Shaping a minibinder for ribosomal protein bL28

The starting design is a 68-residue minibinder that rests its first and third helices against large ribosomal subunit protein bL28 from Bacteroides fragilis. Every structure and binding outcome here is computed, and none has been measured.

Target sequence: MSKICQITGKKAMIGNNVSHSKRRTKRTFDLNLFNKKFYYVEQDCWISLSLCAAGLRIINKKGLDAALNDAVAKGYCDWKTIKVVG

Starting design: SAEDRRLKRRYSRRFREVRRRGSIREVEAAIAELDRLPRERPNLGFFVYVQRKLLERALRRLRRRARQ

This is the structural model for those sequences.
């Protein structure tokens, strides 16, 4: 368990640590995360985000500023962890 | 909010000009102005964080050049 999508909050998990219970949700195991740079027009800078495909679709649908503000408000992303490229 | 977006765009454009063309004193003044902005709203906190990092990078560059 090492990375999350900064827009959706979904985690990319490598293993299953629940040894006693067979009840588990495995959908996060299959999440492919990738890094992508975005021009953030509202701040005139470039940022880098770690995303899944669902996160990218959200950004494409409603825009970077709206998607990021929603993710921060929902607690999926701590804005202090966002990498500012330039 | 639309008001917040307009405010952020205005400040970020001005701060860009200060980073590109400003003196050490002008960059320091911009950082001080930025630090006075309210941070109660999460969107403004992120804005301040980003702009401060950019201004601090410019300040370090200018101070390094002044020592050489």
């Amino acid at each position: 368990m090492s990375k999350i999508c900064q827009i959706t909050g979904k985690k990319a998990m490598i293993g299953n640590n629940v040894s006693h219970s067979k009840r588990r949700t495995k959908r996060t195991f299959d999440l492919n995360l990738f890094n992508k740079k975005f021009y953030y027009v509202e701040q005139d800078c470039w940022i880098s985000l770690s995303l899944c495909a669902a996160g990218l679709r959200i950004i494409n649908k409603k825009g970077l500023d709206a998607a990021l503000n929603d993710a921060v408000a929902k607690g999926y992303c701590d804005w202090k962890t966002i990498k500012v490229v330039g | 909010s639309a008001e917040d977006r307009r405010l952020k765009r205005r400040y970020s454009r001005r701060f860009r000009e200060v980073r590109r063309r400003g003196s050490i004193r002008e960059v320091e003044a911009a950082i001080a102005e930025l630090d006075r902005l309210p941070r109660e709203r999460p969107n403004l906190g992120f804005f301040v964080y980003v702009q401060r990092k950019l201004l601090e990078r410019a300040l370090r560059r200018l101070r390094r050049r002044a020592r050489q």

Helix 1 brings the charges: its Arg5, Lys8 and Arg16 pair with the target's Glu42, Asp65 and Asp44, respectively. Helix 3 supplies most of the packing, with Phe46 against target Tyr40, Leu68, Trp79 and Ile82, Tyr49 against target Trp79, and Val50 and Leu54 against target Val84. Each step below alters the working design, the best binder so far.

1. Arg5Asn/Asn43Ser/Arg57Trp. Arg5 pairs with target Glu42, Asn43 has no lasting contact, and Arg57 hydrogen-bonds to the backbone of target Val84. The changes are predicted to be harmless but bring no gain, so they are set aside. Asn5 and Ser43 have no steady partners, while Trp57 lies against target Val85. New packing may offset the lost polar bonds.

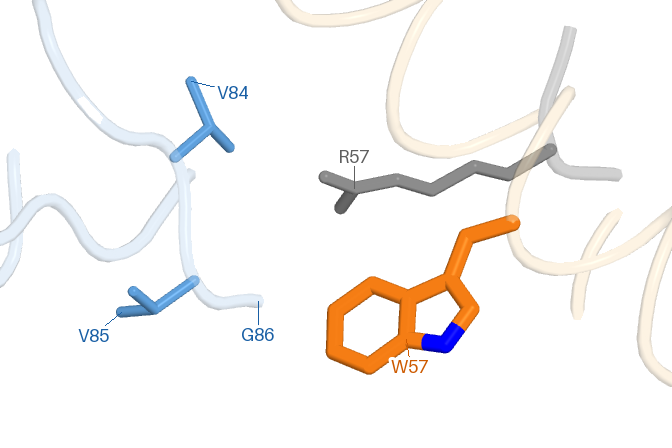
Arg57Trp beside target Val84, Val85 and Gly86, with the old side chain gray, the new one orange and target residues blue. In every panel, a dashed line is a polar contact in that particular model; only those that persist from model to model count as bonds in the text.

2. Tyr49Phe removes the hydroxyl from a residue that leans on target Trp79 and Lys80 and bonds to the latter's backbone. Binding is about as likely as before, by the model, and the tyrosine stays. Phe49 keeps both packing partners, suggesting that the ring suffices at this stage.

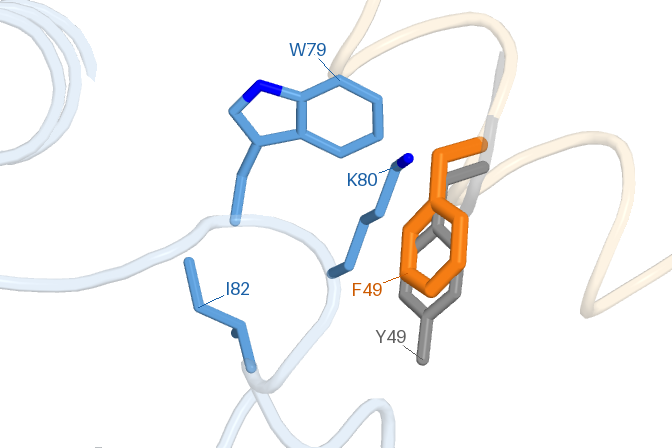
Tyr49Phe with target Trp79, Lys80 and Ile82.

3. Arg5Ala/Lys8His replaces the residues that form salt bridges with target Glu42 and Asp65. The pair is predicted to be harmful and is dropped. The model cannot place this variant reliably. Losing positive charge opposite acidic residues is a plausible cause.

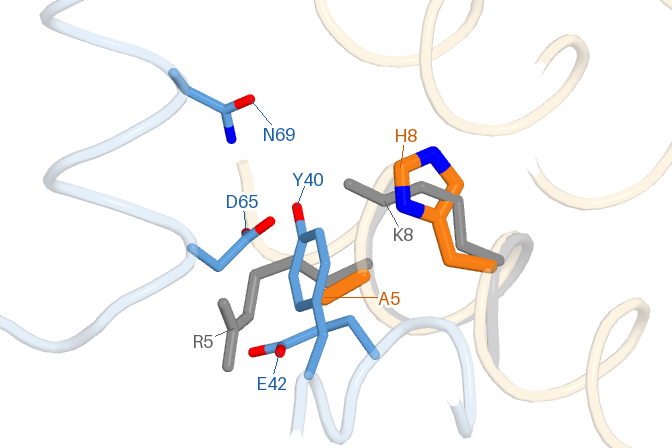
Arg5Ala/Lys8His, overlaid on the earlier pose, near target Glu42 and Asp65.

4. Gln51Ser shortens a helix 3 residue that bonds to the backbone of target Gln43. The model finds this variant much more likely to bind, and it becomes the working design. Ser51 hydrogen-bonds to the same glutamine, while binder Arg16 leaves its salt bridge for the backbone of target Glu42, and binder Arg19 reaches that of target Gln43. A smaller side chain probably lets both helices settle around this target loop.

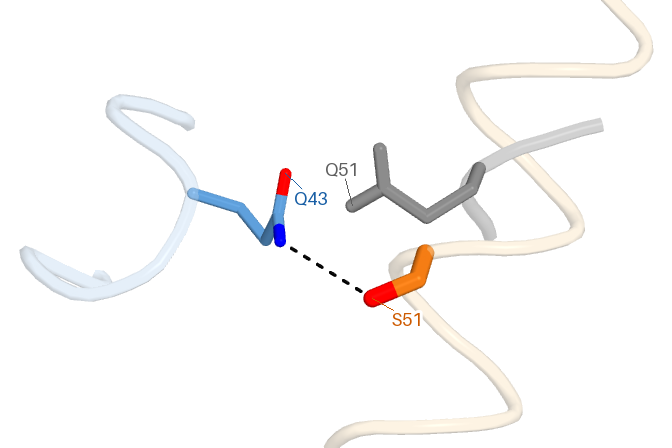
Gln51Ser beside target Gln43.

5. Lys8Arg/Ser12Gly. In helix 1, Lys8 now bridges target Glu42 and Asp65, and Ser12 touches Glu42 and bonds to its backbone. The predicted effect is neutral, so the working design stands. Arg8 keeps both bridges and adds packing against Asp65, perhaps making up for Gly12, which only grazes the target.

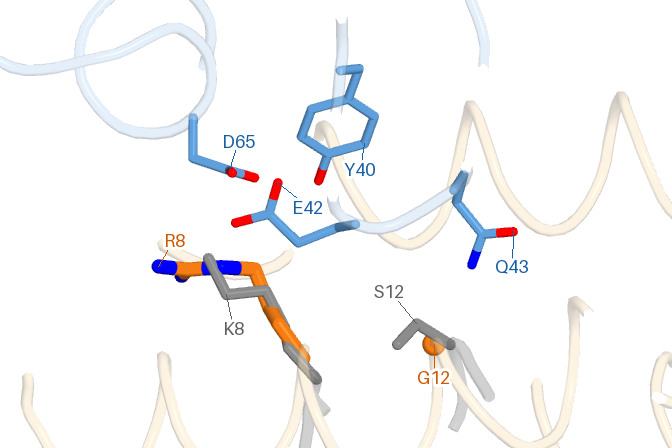
Lys8Arg/Ser12Gly with target Glu42, Gln43 and Asp65.

6. Arg20Glu/Tyr49Arg/Leu54Lys. Arg20 pairs with target Asp44, Tyr49 now bonds to the backbone of target Trp79 and Ile82, and Leu54 covers target Gln43, Cys45 and Val84. Predicted to be very harmful, the set is discarded. No dependable pose emerges, but an acid facing an acid and new charges on largely nonpolar surface could all contribute.

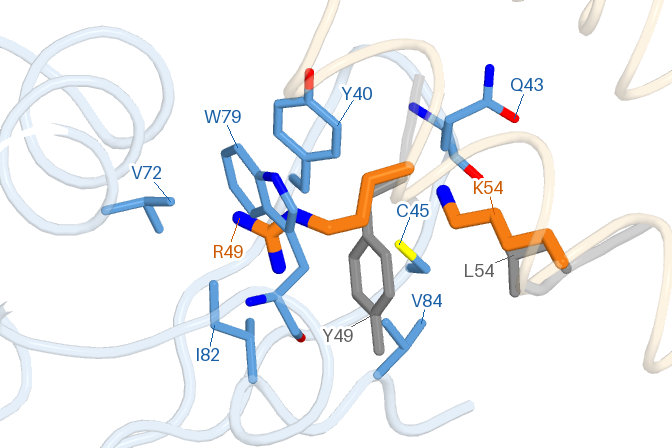
Tyr49Arg/Leu54Lys, overlaid on the earlier pose, near target Cys45, Trp79, Ile82 and Val84.

7. Ser12Gly/Arg57Met. Ser12 contacts target Glu42, and Arg57 lies along target Val84, bonding to its backbone. This variant is less likely to bind, by the model, and is not kept. Both new residues only skim the target, and binder Val50 loses Val84. Giving up a backbone bond on each helix may loosen the fit.

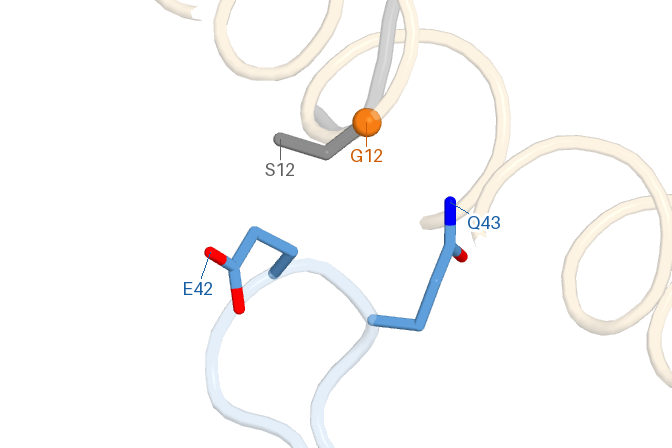
Ser12Gly beside target Glu42 and Gln43.

8. Tyr11Lys/Pro38Gly/Asn43Ser. Tyr11 in helix 1 and Pro38 in helix 2 make no lasting target contact, while the binder's loop residue Asn43 bonds through its backbone to target Asn69. The trio is predicted to be helpful and is carried forward. Ser43 keeps that bond, the other two remain off the interface, and binder Tyr49 gains packing against target Ile82. The changed residues' own contacts do not explain the gain.

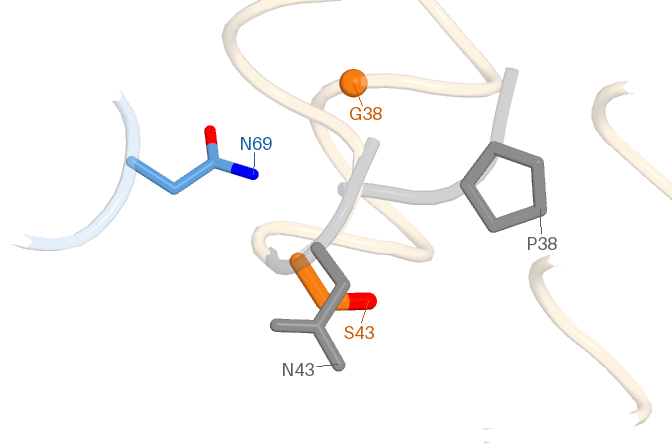
Pro38Gly/Asn43Ser with target Asn69.

9. Arg19Tyr replaces a helix 1 residue that hydrogen-bonds to both the side chain and backbone of target Gln43. The model calls the change harmful, so arginine stays. Tyr19 finds no steady partner, and binder Ser12 and Leu54 lose contact with target Glu42 and Cys45, respectively. A rigid ring probably cannot match arginine's reach and multiple hydrogen-bond donors.

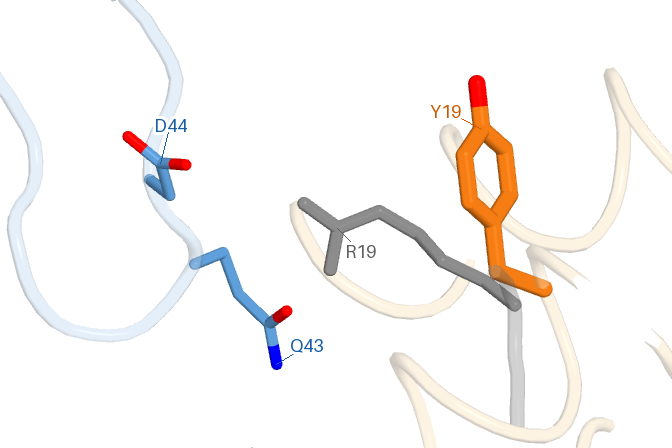
Arg19Tyr near target Gln43 and Asp44.

10. Tyr49Val swaps out the ring that rests on target Trp79 and Ile82 and bonds to their backbone. Binding becomes less likely in the model, and the change is dropped. Val49 retains only the Trp79 packing, presumably because it is short and has no hydroxyl.

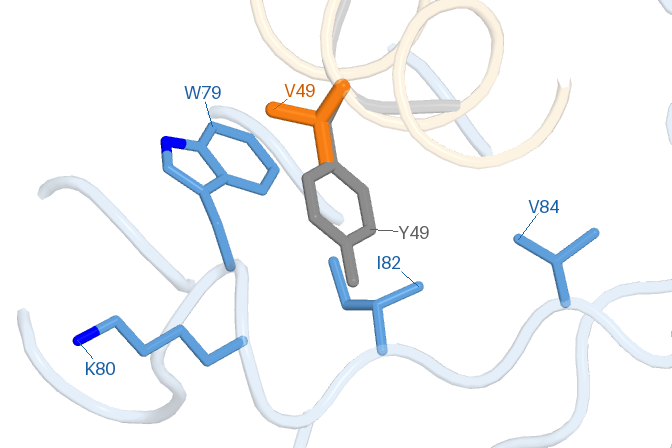
Tyr49Val with target Trp79 and Ile82.

11. Phe46Ile/Ser51Thr/Leu54Ser. Phe46 nestles among target Tyr40, Ile47, Leu64, Asp65, Leu68 and Trp79, Ser51 bonds to target Gln43, and Leu54 spans target Gln43, Cys45 and Val84. The result is far less likely to bind, by the model, and is rejected. Its placement is uncertain. Shrinking two hydrophobic anchors is a likely cause, though threonine could also crowd the glutamine.

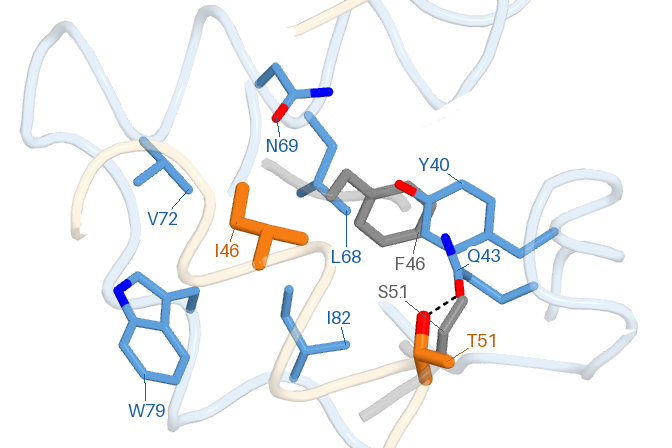
Phe46Ile/Ser51Thr among target Tyr40, Gln43, Leu68 and Trp79.

12. Arg19Asp/Leu44Gln/Tyr49Trp. Arg19 holds target Gln43, Leu44 in the binder's loop brushes target Asn69, and Tyr49 bonds to target Trp79 and Ile82. These changes are predicted to be very harmful, and none survives. Asp19 loses hold, Gln44 remains marginal, and Trp49 packs against target Trp79, Ile82 and Val84 without hydrogen bonds. Extra packing apparently cannot repay the polar bonds lost on both helices.

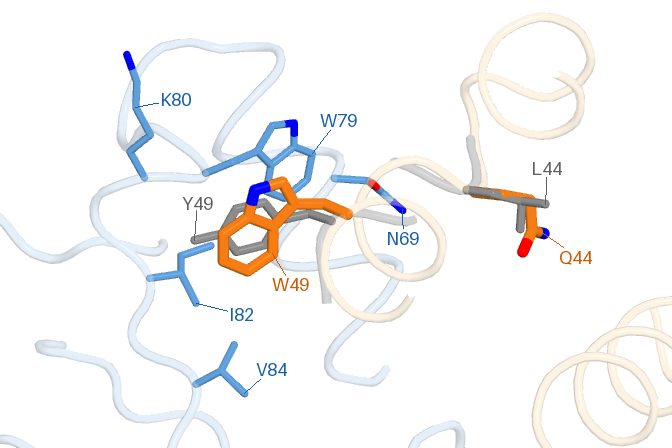
Leu44Gln/Tyr49Trp with target Asn69, Trp79, Ile82 and Val84.

13. Leu44Glu/Arg57Phe. Leu44 sits at the fringe of target Asn69, and Arg57 grips target Val84. The modelled chance of binding falls sharply, and the pair is left behind. Glu44 and Phe57 hardly reach those partners, and binder Lys8 and Arg16 lose their bonds to target Glu42. Losing the Val84 backbone bond and adding an acid may together shift the binder.

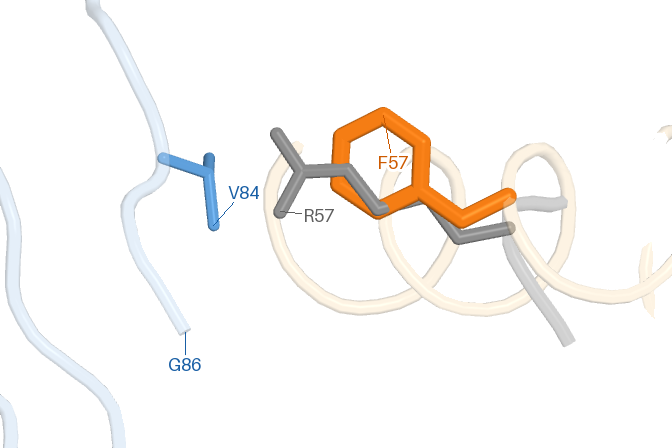
Arg57Phe beside target Val84 and Gly86.

14. Tyr49Trp/Ser51Ala/Arg57Phe replaces the helix 3 hydrogen-bond partners of target Trp79, Ile82, Gln43 and Val84. The model rates this as very harmful, so the working design holds. Trp49 still rests on target Trp79, but Ala51 and Phe57 make only glancing contact. All three positions lose their hydrogen bonds, which probably accounts for the drop.

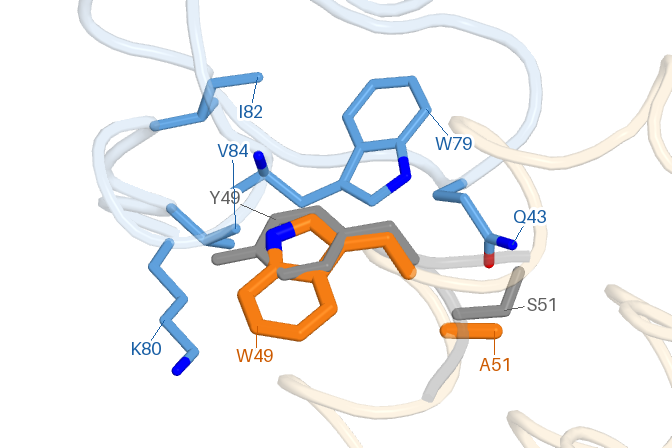
Tyr49Trp/Ser51Ala with target Gln43, Trp79 and Ile82.

15. Glu26Asp/Ser51Asn/Lys53Glu. Glu26 in helix 2 has no steady target partner, Ser51 bonds to target Gln43, and Lys53 leans on target Val84. By the model, the variant is much less likely to bind, and it goes no further. Asp26 stays clear and Glu53 keeps the packing, but Asn51 touches the glutamine without bonding, and helix 1 sheds contacts. Bulk at position 51 is a suspect, though it is not tested alone here.

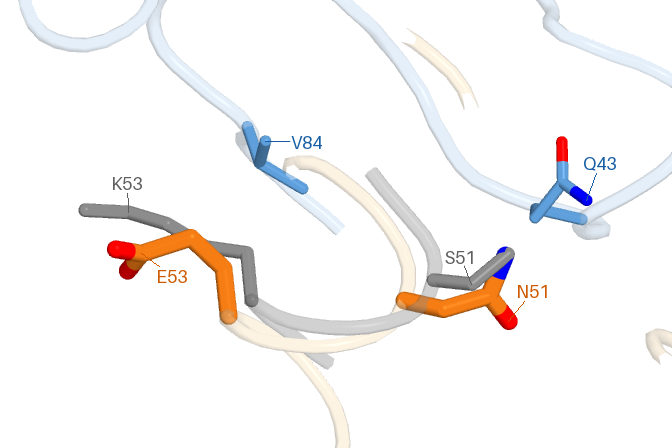
Ser51Asn/Lys53Glu beside target Gln43 and Val84.

16. Lys8Arg/Ser12Gly repeats the pair from step 5, with Lys8 bridging target Glu42 and Asp65 and Ser12 touching Glu42. It is predicted to be helpful and joins the working design. Arg8 preserves the bridges and Gly12 scarcely meets the target, so the contacts offer no clear reason. The changes from step 8 may have altered how helix 1 accommodates the pair.

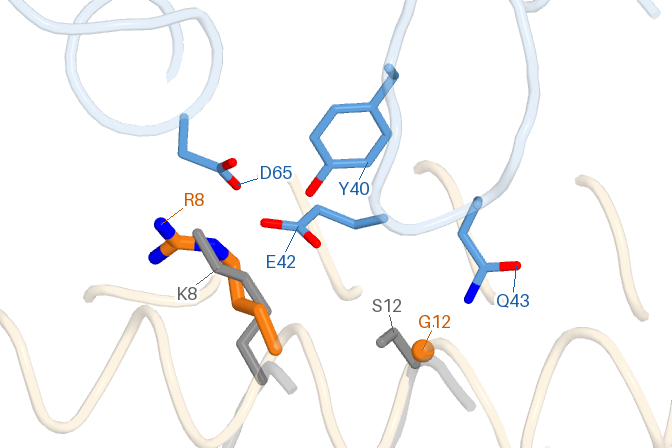
Lys8Arg/Ser12Gly near target Tyr40, Glu42, Gln43 and Asp65.

17. Arg20Tyr/Gly45Ser/Lys53Glu. Arg20 forms a salt bridge with target Asp44, Gly45 bonds through its backbone to target Asn69, and Lys53 touches target Val84. The model makes this variant more likely to bind, and it is kept. Tyr20 hydrogen-bonds to the aspartate, Ser45 trades the backbone bond for packing against target Trp79, and Glu53 stays on the valine. The added packing may help, but no single change can take the credit.

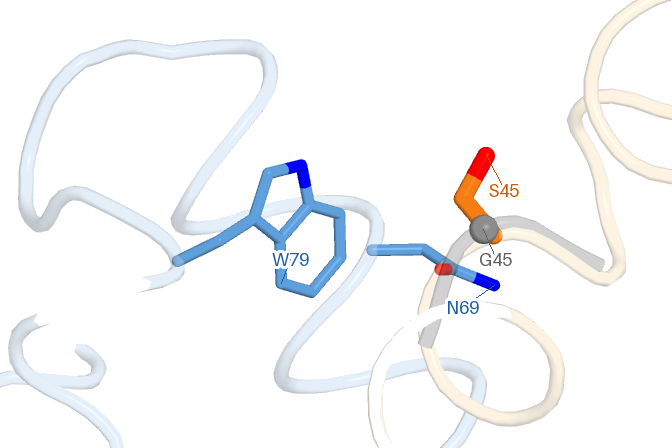
Gly45Ser with target Asn69 and Trp79.

The best design overall comes from step 17 and is predicted to be far more likely to bind than the start. It carries Lys8Arg/Tyr11Lys/Ser12Gly/Arg20Tyr/Pro38Gly/Asn43Ser/Gly45Ser/Gln51Ser/Lys53Glu, and its interface is modelled with confidence.

Final design: SAEDRRLRRRKGRRFREVRYRGSIREVEAAIAELDRLGRERPSLSFFVYVSRELLERALRRLRRRARQ

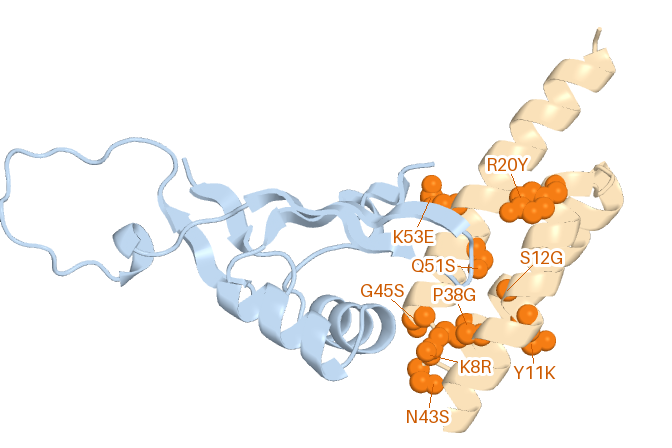
The final complex, with the target pale blue, the binder pale orange and side chains that differ from the start as orange spheres.

For this target, the predictions favor a hydrophobic stripe on helix 3 edged with hydrogen bonds. Binder Phe46 fills the patch around target Tyr40, Leu68 and Trp79, while binder Val50 and Leu54 cover target Val84. Position 49 suits tyrosine, which both packs and bonds to the target's backbone, although phenylalanine does as well in the starting design. Arginine is the safest choice at 57, with tryptophan tolerated in one early combination.

Around target Glu42, Gln43 and Asp44, the predictions favor a small hydrogen-bonding serine at binder position 51 and arginine at 19, both supported by single changes. They also favor a positive residue at 8, facing target Glu42 and Asp65, and hydrogen-bond donors at 16 and 20. They argue against valine at 49 and, on the weaker evidence of combined changes, against acids at 19 or 20, shrinking or charging the hydrophobic anchors, and giving up several hydrogen bonds at once.